The starting design was a 90-residue minibinder that lay against a PAS domain-containing protein from a Rhodospirillaceae bacterium, touching it with its first helix, the preceding loop and its second and third strands.

Target sequence: MIDLKECAKSLEDAPNCLEFLQAWMRWRGEKLIASASSVRPEELGTTLDELAVLEYQPPGAVNFRLAGATQVHMMNRPLRGENLMDLTAPSDYEGRLSIARNTTSYPCGLLATWTASQASELMSPMCTLLLPVLPPVSEGPVRLYVAVDRLADLPKRNYEPLKTYPTPGERIYVDLGHGAPSDEDDFQQPPRQIAC

Starting binder sequence: MEKKVIEVEKEDGFDDKSDLLLALLIELLGMVKIGNNDPSASFEFESEDEDEGILSLKVNTKDKNGIKKVKIKIEEKDGIYIVEEELIKD

Computed backbone of the complex, before any changes:
């Protein structure tokens, strides 16, 4: 795991994720995590295209509430109301459910890398930051705000829409001040990038 | 567009005004980028306030054709969000 300082330092080349982290920290103020009532979406600027908002519905659903244009384009589907687990390869199921469970229950953040590719095209490394947000009512599901950065330009080609989200490469939990899991506690080995 | 008013029921998946604002800003940016065929389009917030449960926001949308000012108001009433969008001409 890493703390918020280390997370911010790791995001030096990921401006959407860094802007999102900084906004989220302003929204939470002195609290452990931000609440939906304190979220100011206008502070995200161009990060909005690269944003998604999900909810973990235990034991096994991770539902999209909202998705920015980049996510919609990549999957060629609206996403809103869909379950991320239906867009997940079976080999990634346990890992994604574990992330949703841990990020909502500690609570903690997640920093991940992955590669966007289609067929034999040049791969583009991606960075994803996931942070929890409390629902506006005390009994609602915890929300997961997700920002994405492209760490290099994608090839200038048309993509086939993805059927499933790619397998994450490296993943590390972000300690928000209440602890976070270690690989020994929760994580399997990181999935192999080509397993999808 | 002078003024546009729509009603959004809370049961449509928008539990709070910030959630709805996020959806509206995402859609506005997409309309500017796609509708104007300008992937570099962006927006910049000019001002914001909230008074008596009414969220008011002024947004500058910038694209290849210039800058447009849009006022967005969101009011919650009887389980319904009332959204007003108005193009501000200067």
């Amino acid at each position: 795991m890493i703390d918020l300082k280390e997370c911010a330092k790791s995001l030096e080349d990921a401006p959407n994720c860094l802007e999102f982290l900084q906004a989220w920290m302003r929204w939470r103020g002195e609290k452990l995590i931000a609440s939906a009532s304190s979220v100011r979406p206008e502070e995200l600027g161009t990060t909005l295209d690269e944003l998604a908002v999900l909810e973990y519905q235990p034991p096994g659903a991770v539902n999209f509430r909202l998705a920015g244009a980049t996510q919609v384009h990549m999957m060629n589907r609206p996403l809103r109301g869909e379950n991320l687990m239906d867009l997940t390869a079976p080999s990634d199921y346990e890992g994604r459910l574990s992330i949703a469970r841990n990020t909502t229950s500690y609570p903690c953040g997640l920093l991940a890398t992955w590669t966007a590719s289609q067929a034999s095209e040049l791969m583009s490394p991606m960075c994803t930051l996931l942070l929890p947000v409390l629902p506006p009512v005390s009994e609602g599901p915890v929300r997961l705000y997700v920002a994405v950065d492209r760490l290099a330009d994608l090839p200038k080609r048309n993509y086939e829409p993805l059927k499933t989200y790619p397998t994450p490469g490296e993943r590390i939990y972000v300690d928000l001040g209440h602890g976070a899991p270690s690989d020994e506690d929760d994580f399997q080995q990181p999935p192999r990038q080509i397993a999808c | 567009m002078e003024k546009k008013v729509i009603e959004v029921e809370k049961e449509d998946g928008f539990d709070d005004k910030s959630d709805l604002l996020l959806a509206l800003l995402i859609e506005l940016l997409g309309m500017v980028k796609i509708g104007n065929n300008d992937p570099s389009a962006s927006f910049e917030f000019e001002s914001e306030d909230e008074d008596e449960g009414i969220l008011s926001l002024k947004v500058n949308t910038k694209d290849k054709n210039g800058i447009k000012k849009v006022k967005i108001k969101i009011e919650e009433k009887d389980g319904i969000y009332i959204v007003e969008e108005e193009l501000i001409k200067d």

All structures were computed, and the effects on binding are estimates that have not been tested by experiment.

Binder helix residues L21, L22, A23, L25 and I26 covered a largely nonpolar patch formed by target P41, L48, L51, L66 and G68. At one end, binder D15 and D19 formed salt bridges with target R65 and R143, and binder F14 rested on target R80. Binder D12 and G13 made backbone hydrogen bonds to target R80 and R65, respectively. At the other end, binder L29 and K33 met target D49. From the strands, binder F45 and L57 lay against target E42, while binder E48 paired with target R40. Each design was compared with the best one up to that point, called the parent sequence.

Weaker binding to the target was computed for D19N/I26D. The design could not be placed reliably, so only the old contacts suggest a cause. Asparagine removed the charge that binder D19 had presented to target R65 and R143, while aspartate put a charge where binder I26 had covered target L48 and G68. Burying a carboxylate on a nonpolar surface is usually costly, but the two effects were not separated.

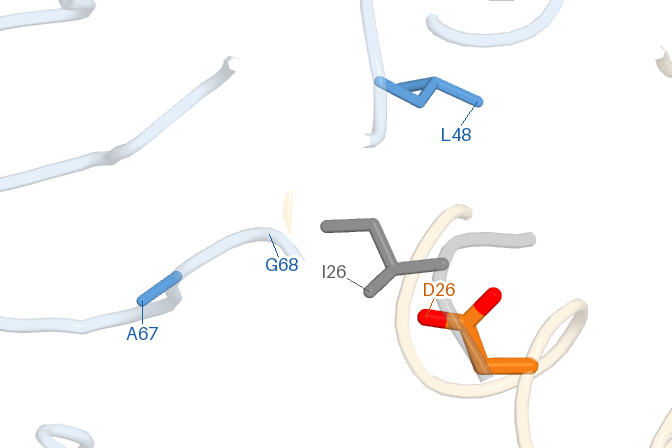
Binder I26D, laid onto the parent's pose near target L48, A67 and G68, with the old side chain in gray, the new one in orange and target residues in blue. Dashes in these pictures mark polar contacts in a single prediction; the text goes by what most predictions agree on, which may be fewer bonds.

Carrying L55Q, the binder was predicted to be about as strong as the parent sequence. Binder L55, on the third strand, had no consistent contact with the target, and glutamine only grazed target E42. Binder I26 also picked up target A67. The position appeared peripheral enough to accept a polar side chain, and the substitution was not kept.

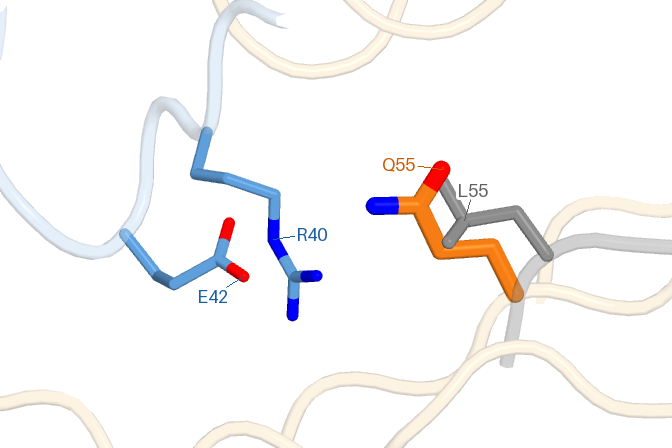
Binder L55Q beside target R40 and E42.

After D16V/L25R/F45Q, the binder was expected to lose affinity, and its placement became uncertain. Binder D16 had only brushed target A36 and P136, but binder L25 had sat among target P41, E42 and L48, with binder F45 also against E42. Polar replacements for L25 and F45 may have undone this packing, despite the chance for arginine to pair with the glutamate.

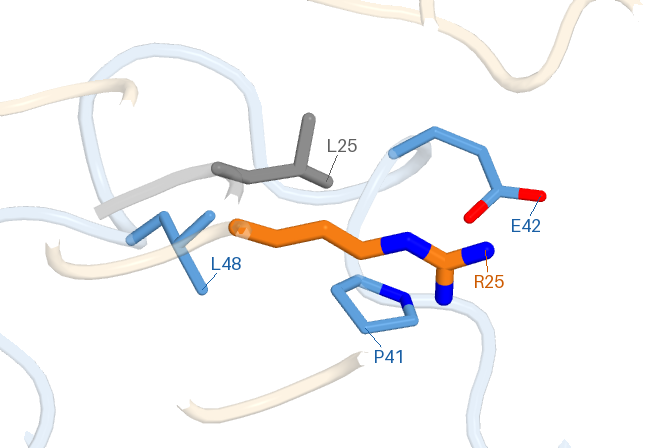
Binder L25R with target P41, E42 and L48.

The computed result for F14M/L29P was weaker binding, with no dependable pose. Methionine replaced the binder's aromatic ring on target R80, and proline entered the helix where binder L29 had touched target D49. Proline lacks the amide hydrogen that sustains a helix, so distortion was a plausible cause, although loss of the ring may also have mattered.

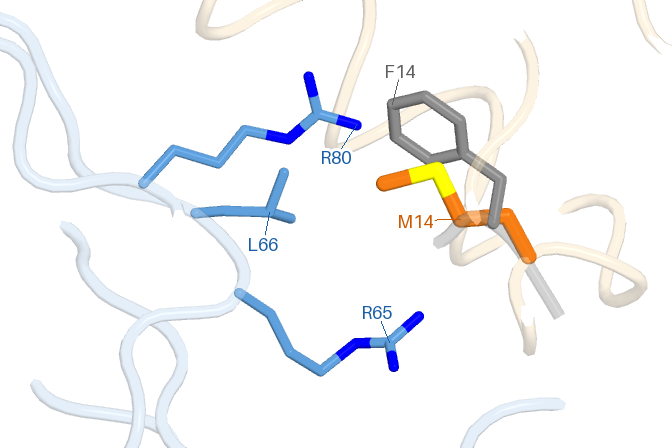
Binder F14M near target R65, L66 and R80.

With G13D/F43V, the modeled binding was little different from that of the parent sequence, which was retained. Binder D13 kept the backbone hydrogen bond to target R65. The smaller V43 no longer reached target L48, but binder F45 took up that contact, perhaps compensating. Binder D12 lost its hydrogen bond to target R80, and binder L25 and I26 lost contact with target P41 and L48, respectively, at no evident net cost.

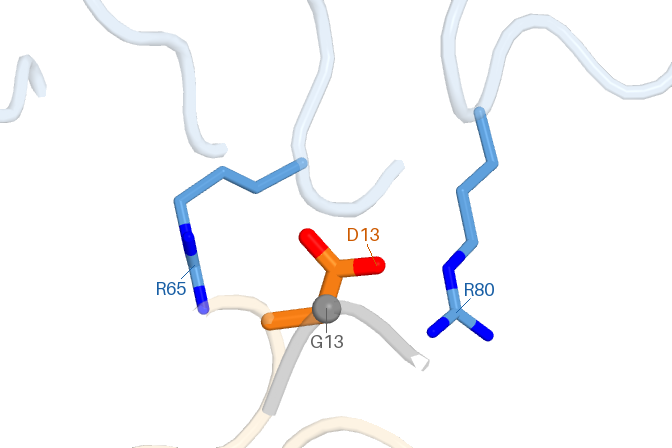
Binder G13D with target R65 and R80.

Following L21N/L55I, a loss in affinity was predicted, and the model gave no trustworthy arrangement of the complex. Binder L21 had rested on the ring of target P41, a surface poorly suited to a polar asparagine. Binder L55 had made no regular contact, which made L21N the likelier cause, although it was not tried alone.

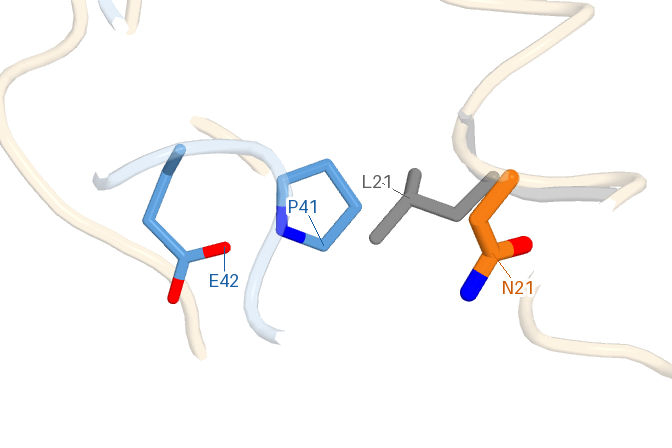
Binder L21N next to target P41 and E42.

For D12E/S42A/L55E, binding was computed to be essentially unaltered, though the pose was unreliable and the result correspondingly doubtful. Binder D12 had made a backbone hydrogen bond to target R80, binder S42 had skimmed target T46, and binder L55 had no steady partner. Glutamate preserved the charge at position 12, but the new contacts could not be assessed. The substitutions were set aside.

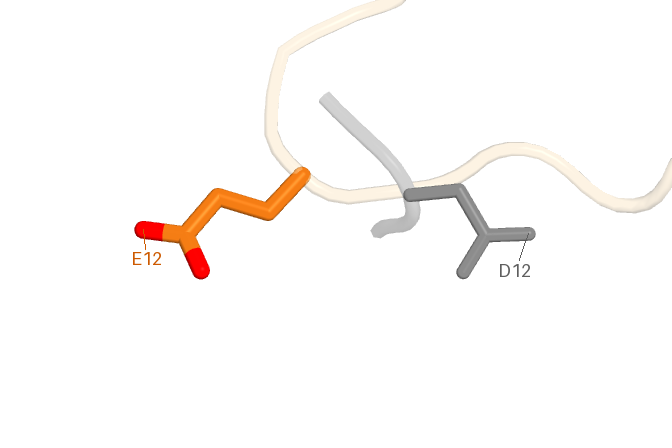
Binder D12E, with no target residue near enough to be drawn.

The design carrying F14N/L22F/K33S was predicted to match the parent sequence and did not replace it. Binder F22 retained the leucine's contacts with target P41, L51 and L66 and extended to L48 and V53, and binder D19 gained contact with target L66. However, N14 gave up the packing on target R80, and S33 the salt bridge to target D49. The binder loop also lost the backbone hydrogen bonds of D12 and G13 and the pairing of D15 with target R143. Fuller central packing may have offset these peripheral losses.

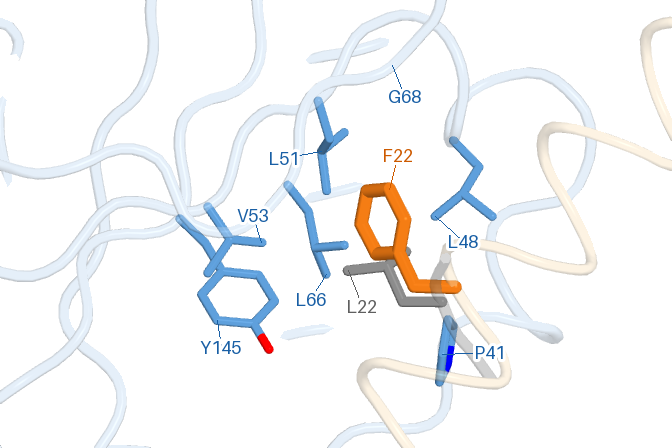
Binder L22F among target P41, L48, L51, V53, L66, G68 and Y145.

After A23I, the expected affinity was on a par with the parent sequence, and the substitution was dropped. Binder A23 had touched target L66, and isoleucine offered that leucine more nonpolar surface. The pose was too uncertain to show whether it was used.

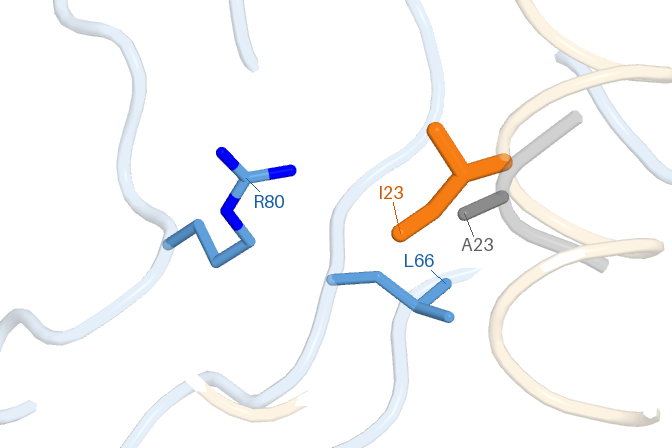
Binder A23I near target L66 and R80.

Much tighter binding was computed for E48K. Binder E48, on the second strand, had formed a salt bridge with target R40 but also lay close to the like charge of target E42. Lysine gave up the bridge and made only glancing contact with R40. Elsewhere, binder L55 settled against target E42, while binder L29 and K33 stopped packing against target D49. Relief of repulsion near the acidic target E42 probably outweighed the lost pairing. This design became the parent sequence.

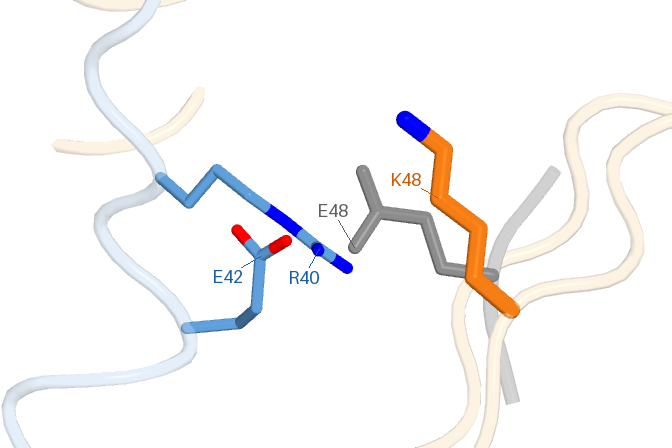
Binder E48K with target R40 and E42.

Carrying G13D/L55A, the binder was predicted to be far weaker than the new parent sequence. Binder D13 gained a backbone hydrogen bond to target R65 and a salt bridge with target R80, but binder D12 lost its hydrogen bond to R80, and A55 fell short of target E42. G13D had been tolerated earlier in another combination, so suspicion fell on shortening L55 now that it touched the target. Neither substitution was isolated, however.

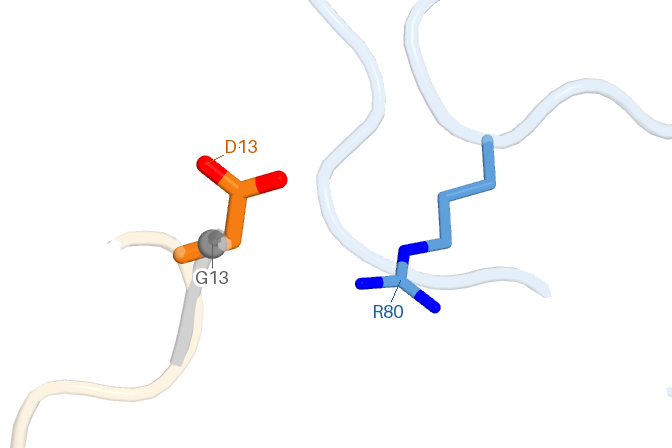
Binder G13D beside target R80.

After I6K/A23F/I26F, a gain in affinity was expected. Binder F23 packed against target L66, which alanine had scarcely reached in this parent. Binder F26 kept the contacts with target L48 and G68 and added L66 and A67, although binder L29 lost a contact with target L48. Position 6, on the first strand, had no consistent target contact before or after. Broader coverage of the nonpolar patch by the rings was the likeliest explanation, and all three substitutions were carried forward.

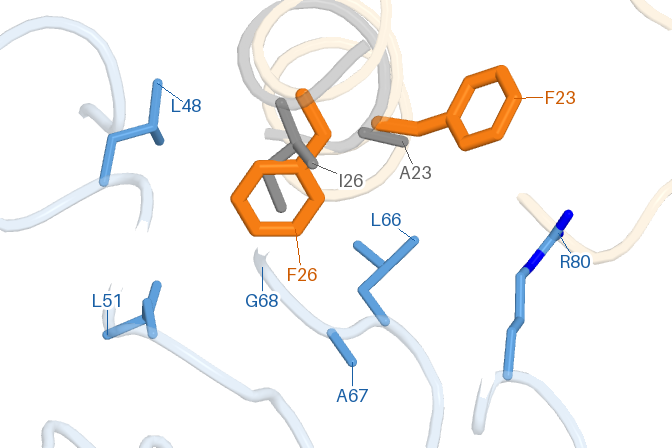
Binder I26F and A23F with target L48, L51, L66, A67, G68 and R80.

Computed binding for F23W was about unchanged. Tryptophan lay on target L66 as phenylalanine had. Binder G13 gained a backbone hydrogen bond to target R65, while binder K48 came near the like charge of target R40. The larger ring brought no apparent advantage, and F23 was retained.

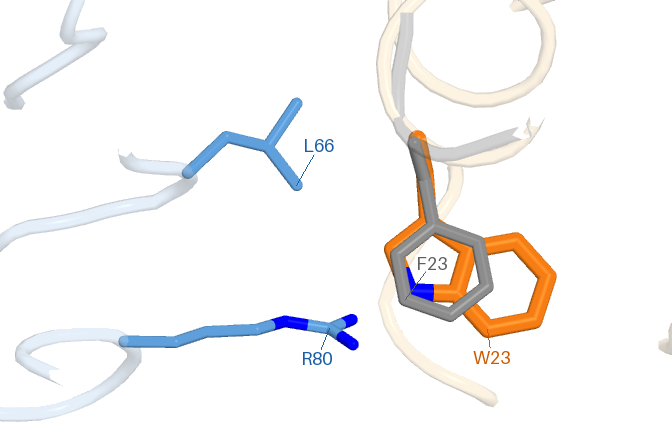
Binder F23W near target L66 and R80.

With D19I/L55I, the binder was modeled as stronger than the parent sequence. Binder I19 surrendered the salt bridges to target R65 and R143 and packed against R65 and L66, plausibly exploiting the aliphatic part of the arginine and extending the helix's nonpolar face. Binder I55 stayed on target E42, binder F45 gained contact with target E43, and binder G13 made a backbone hydrogen bond to target R65. The larger chemical change was at position 19, but the gain belonged to the pair, and both substitutions were kept.

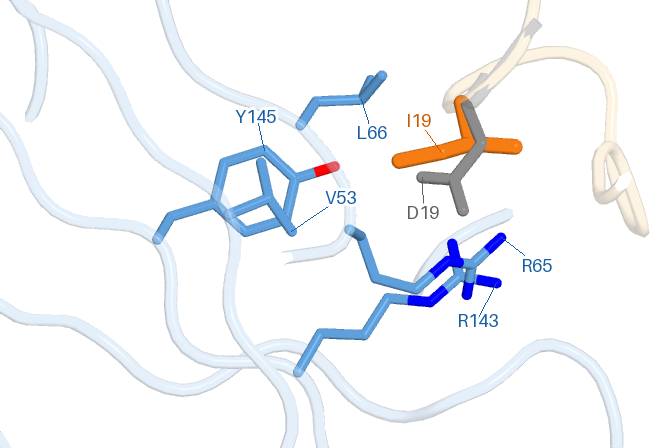
Binder D19I among target V53, R65, L66, R143 and Y145.

After D12R, a large loss in affinity was predicted, and the binder could no longer be placed with confidence. Binder D12 had made a backbone hydrogen bond to target R80, but earlier designs had lost that bond without a net penalty. Charge reversal was a likelier cause, since this loop faced target R65, R80 and R143. That reading also fitted the apparent tolerance of glutamate at this position.

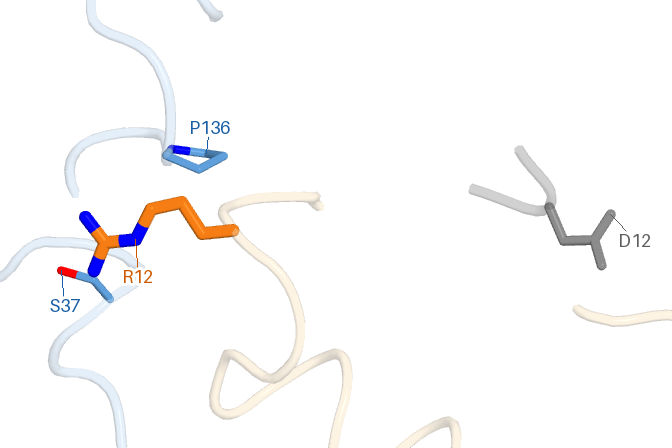
Binder D12R, laid onto the parent's pose, with target S37 and P136.

Much weaker binding was computed for F14Q/L25Y/F26L, again without a reliable pose. Glutamine removed the binder's ring from target R80, and tyrosine put a bulkier, more polar group where binder L25 had fitted against target P41, E42 and L48. Leucine reduced the side chain that had spanned target L48, L66, A67 and G68. Crowding and lost packing could both have contributed.

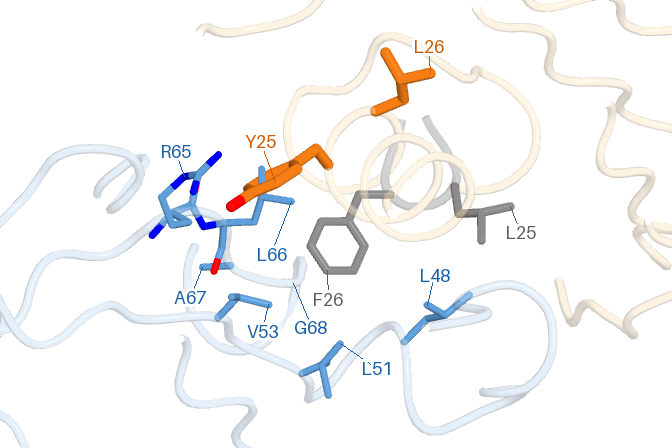
Binder L25Y and F26L, laid onto the parent's pose, with target L48, L51, V53, R65, L66, A67 and G68.

The best design overall carried I6K/D19I/A23F/I26F/E48K/L55I. It was predicted to bind far better than the starting design, and its interface was modeled with confidence.

Final binder sequence: MEKKVKEVEKEDGFDDKSILLLFLLFELLGMVKIGNNDPSASFEFESKDEDEGIISLKVNTKDKNGIKKVKIKIEEKDGIYIVEEELIKD

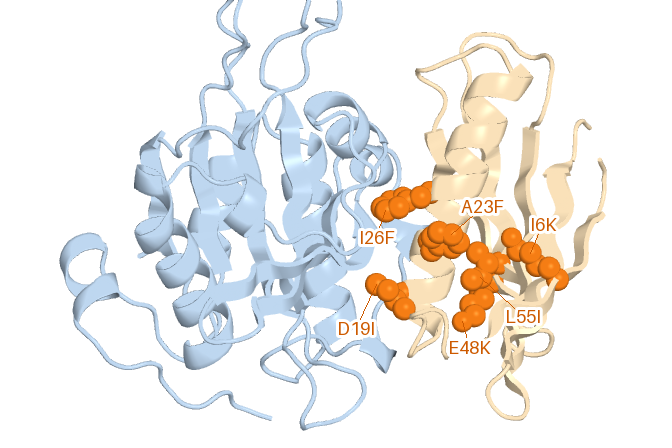
The final complex, with the target in pale blue, the binder in pale orange and the side chains that differ from the start as orange spheres.

Against this target, the predictions favored a continuous nonpolar helix face. Binder leucines 21, 22 and 25 surrounded target P41, phenylalanines 23 and 26 together covered target L48 and L66 through G68, and isoleucine 19 lay on target R65 and L66. They also favored an acidic loop facing the target's arginines. In the final model, binder D15 paired with target R65 and R143, binder D16 with R143, and binder D12 and F14 engaged target R80. On the strands, the preferred arrangement placed sizeable nonpolar side chains at binder positions 45, 55 and 57 against target E42, with lysine rather than glutamate at position 48, the only gain traced to a single substitution.

The predictions argued most directly against arginine at binder position 12 and a negative charge at position 48. Less directly, from combined substitutions, they disfavored polar or charged residues at positions 21, 25 and 26, proline within the helix, and alanine at position 55. Salt bridges alone were a poor guide: those at binder positions 19 and 48 were both given up in designs predicted to bind more tightly.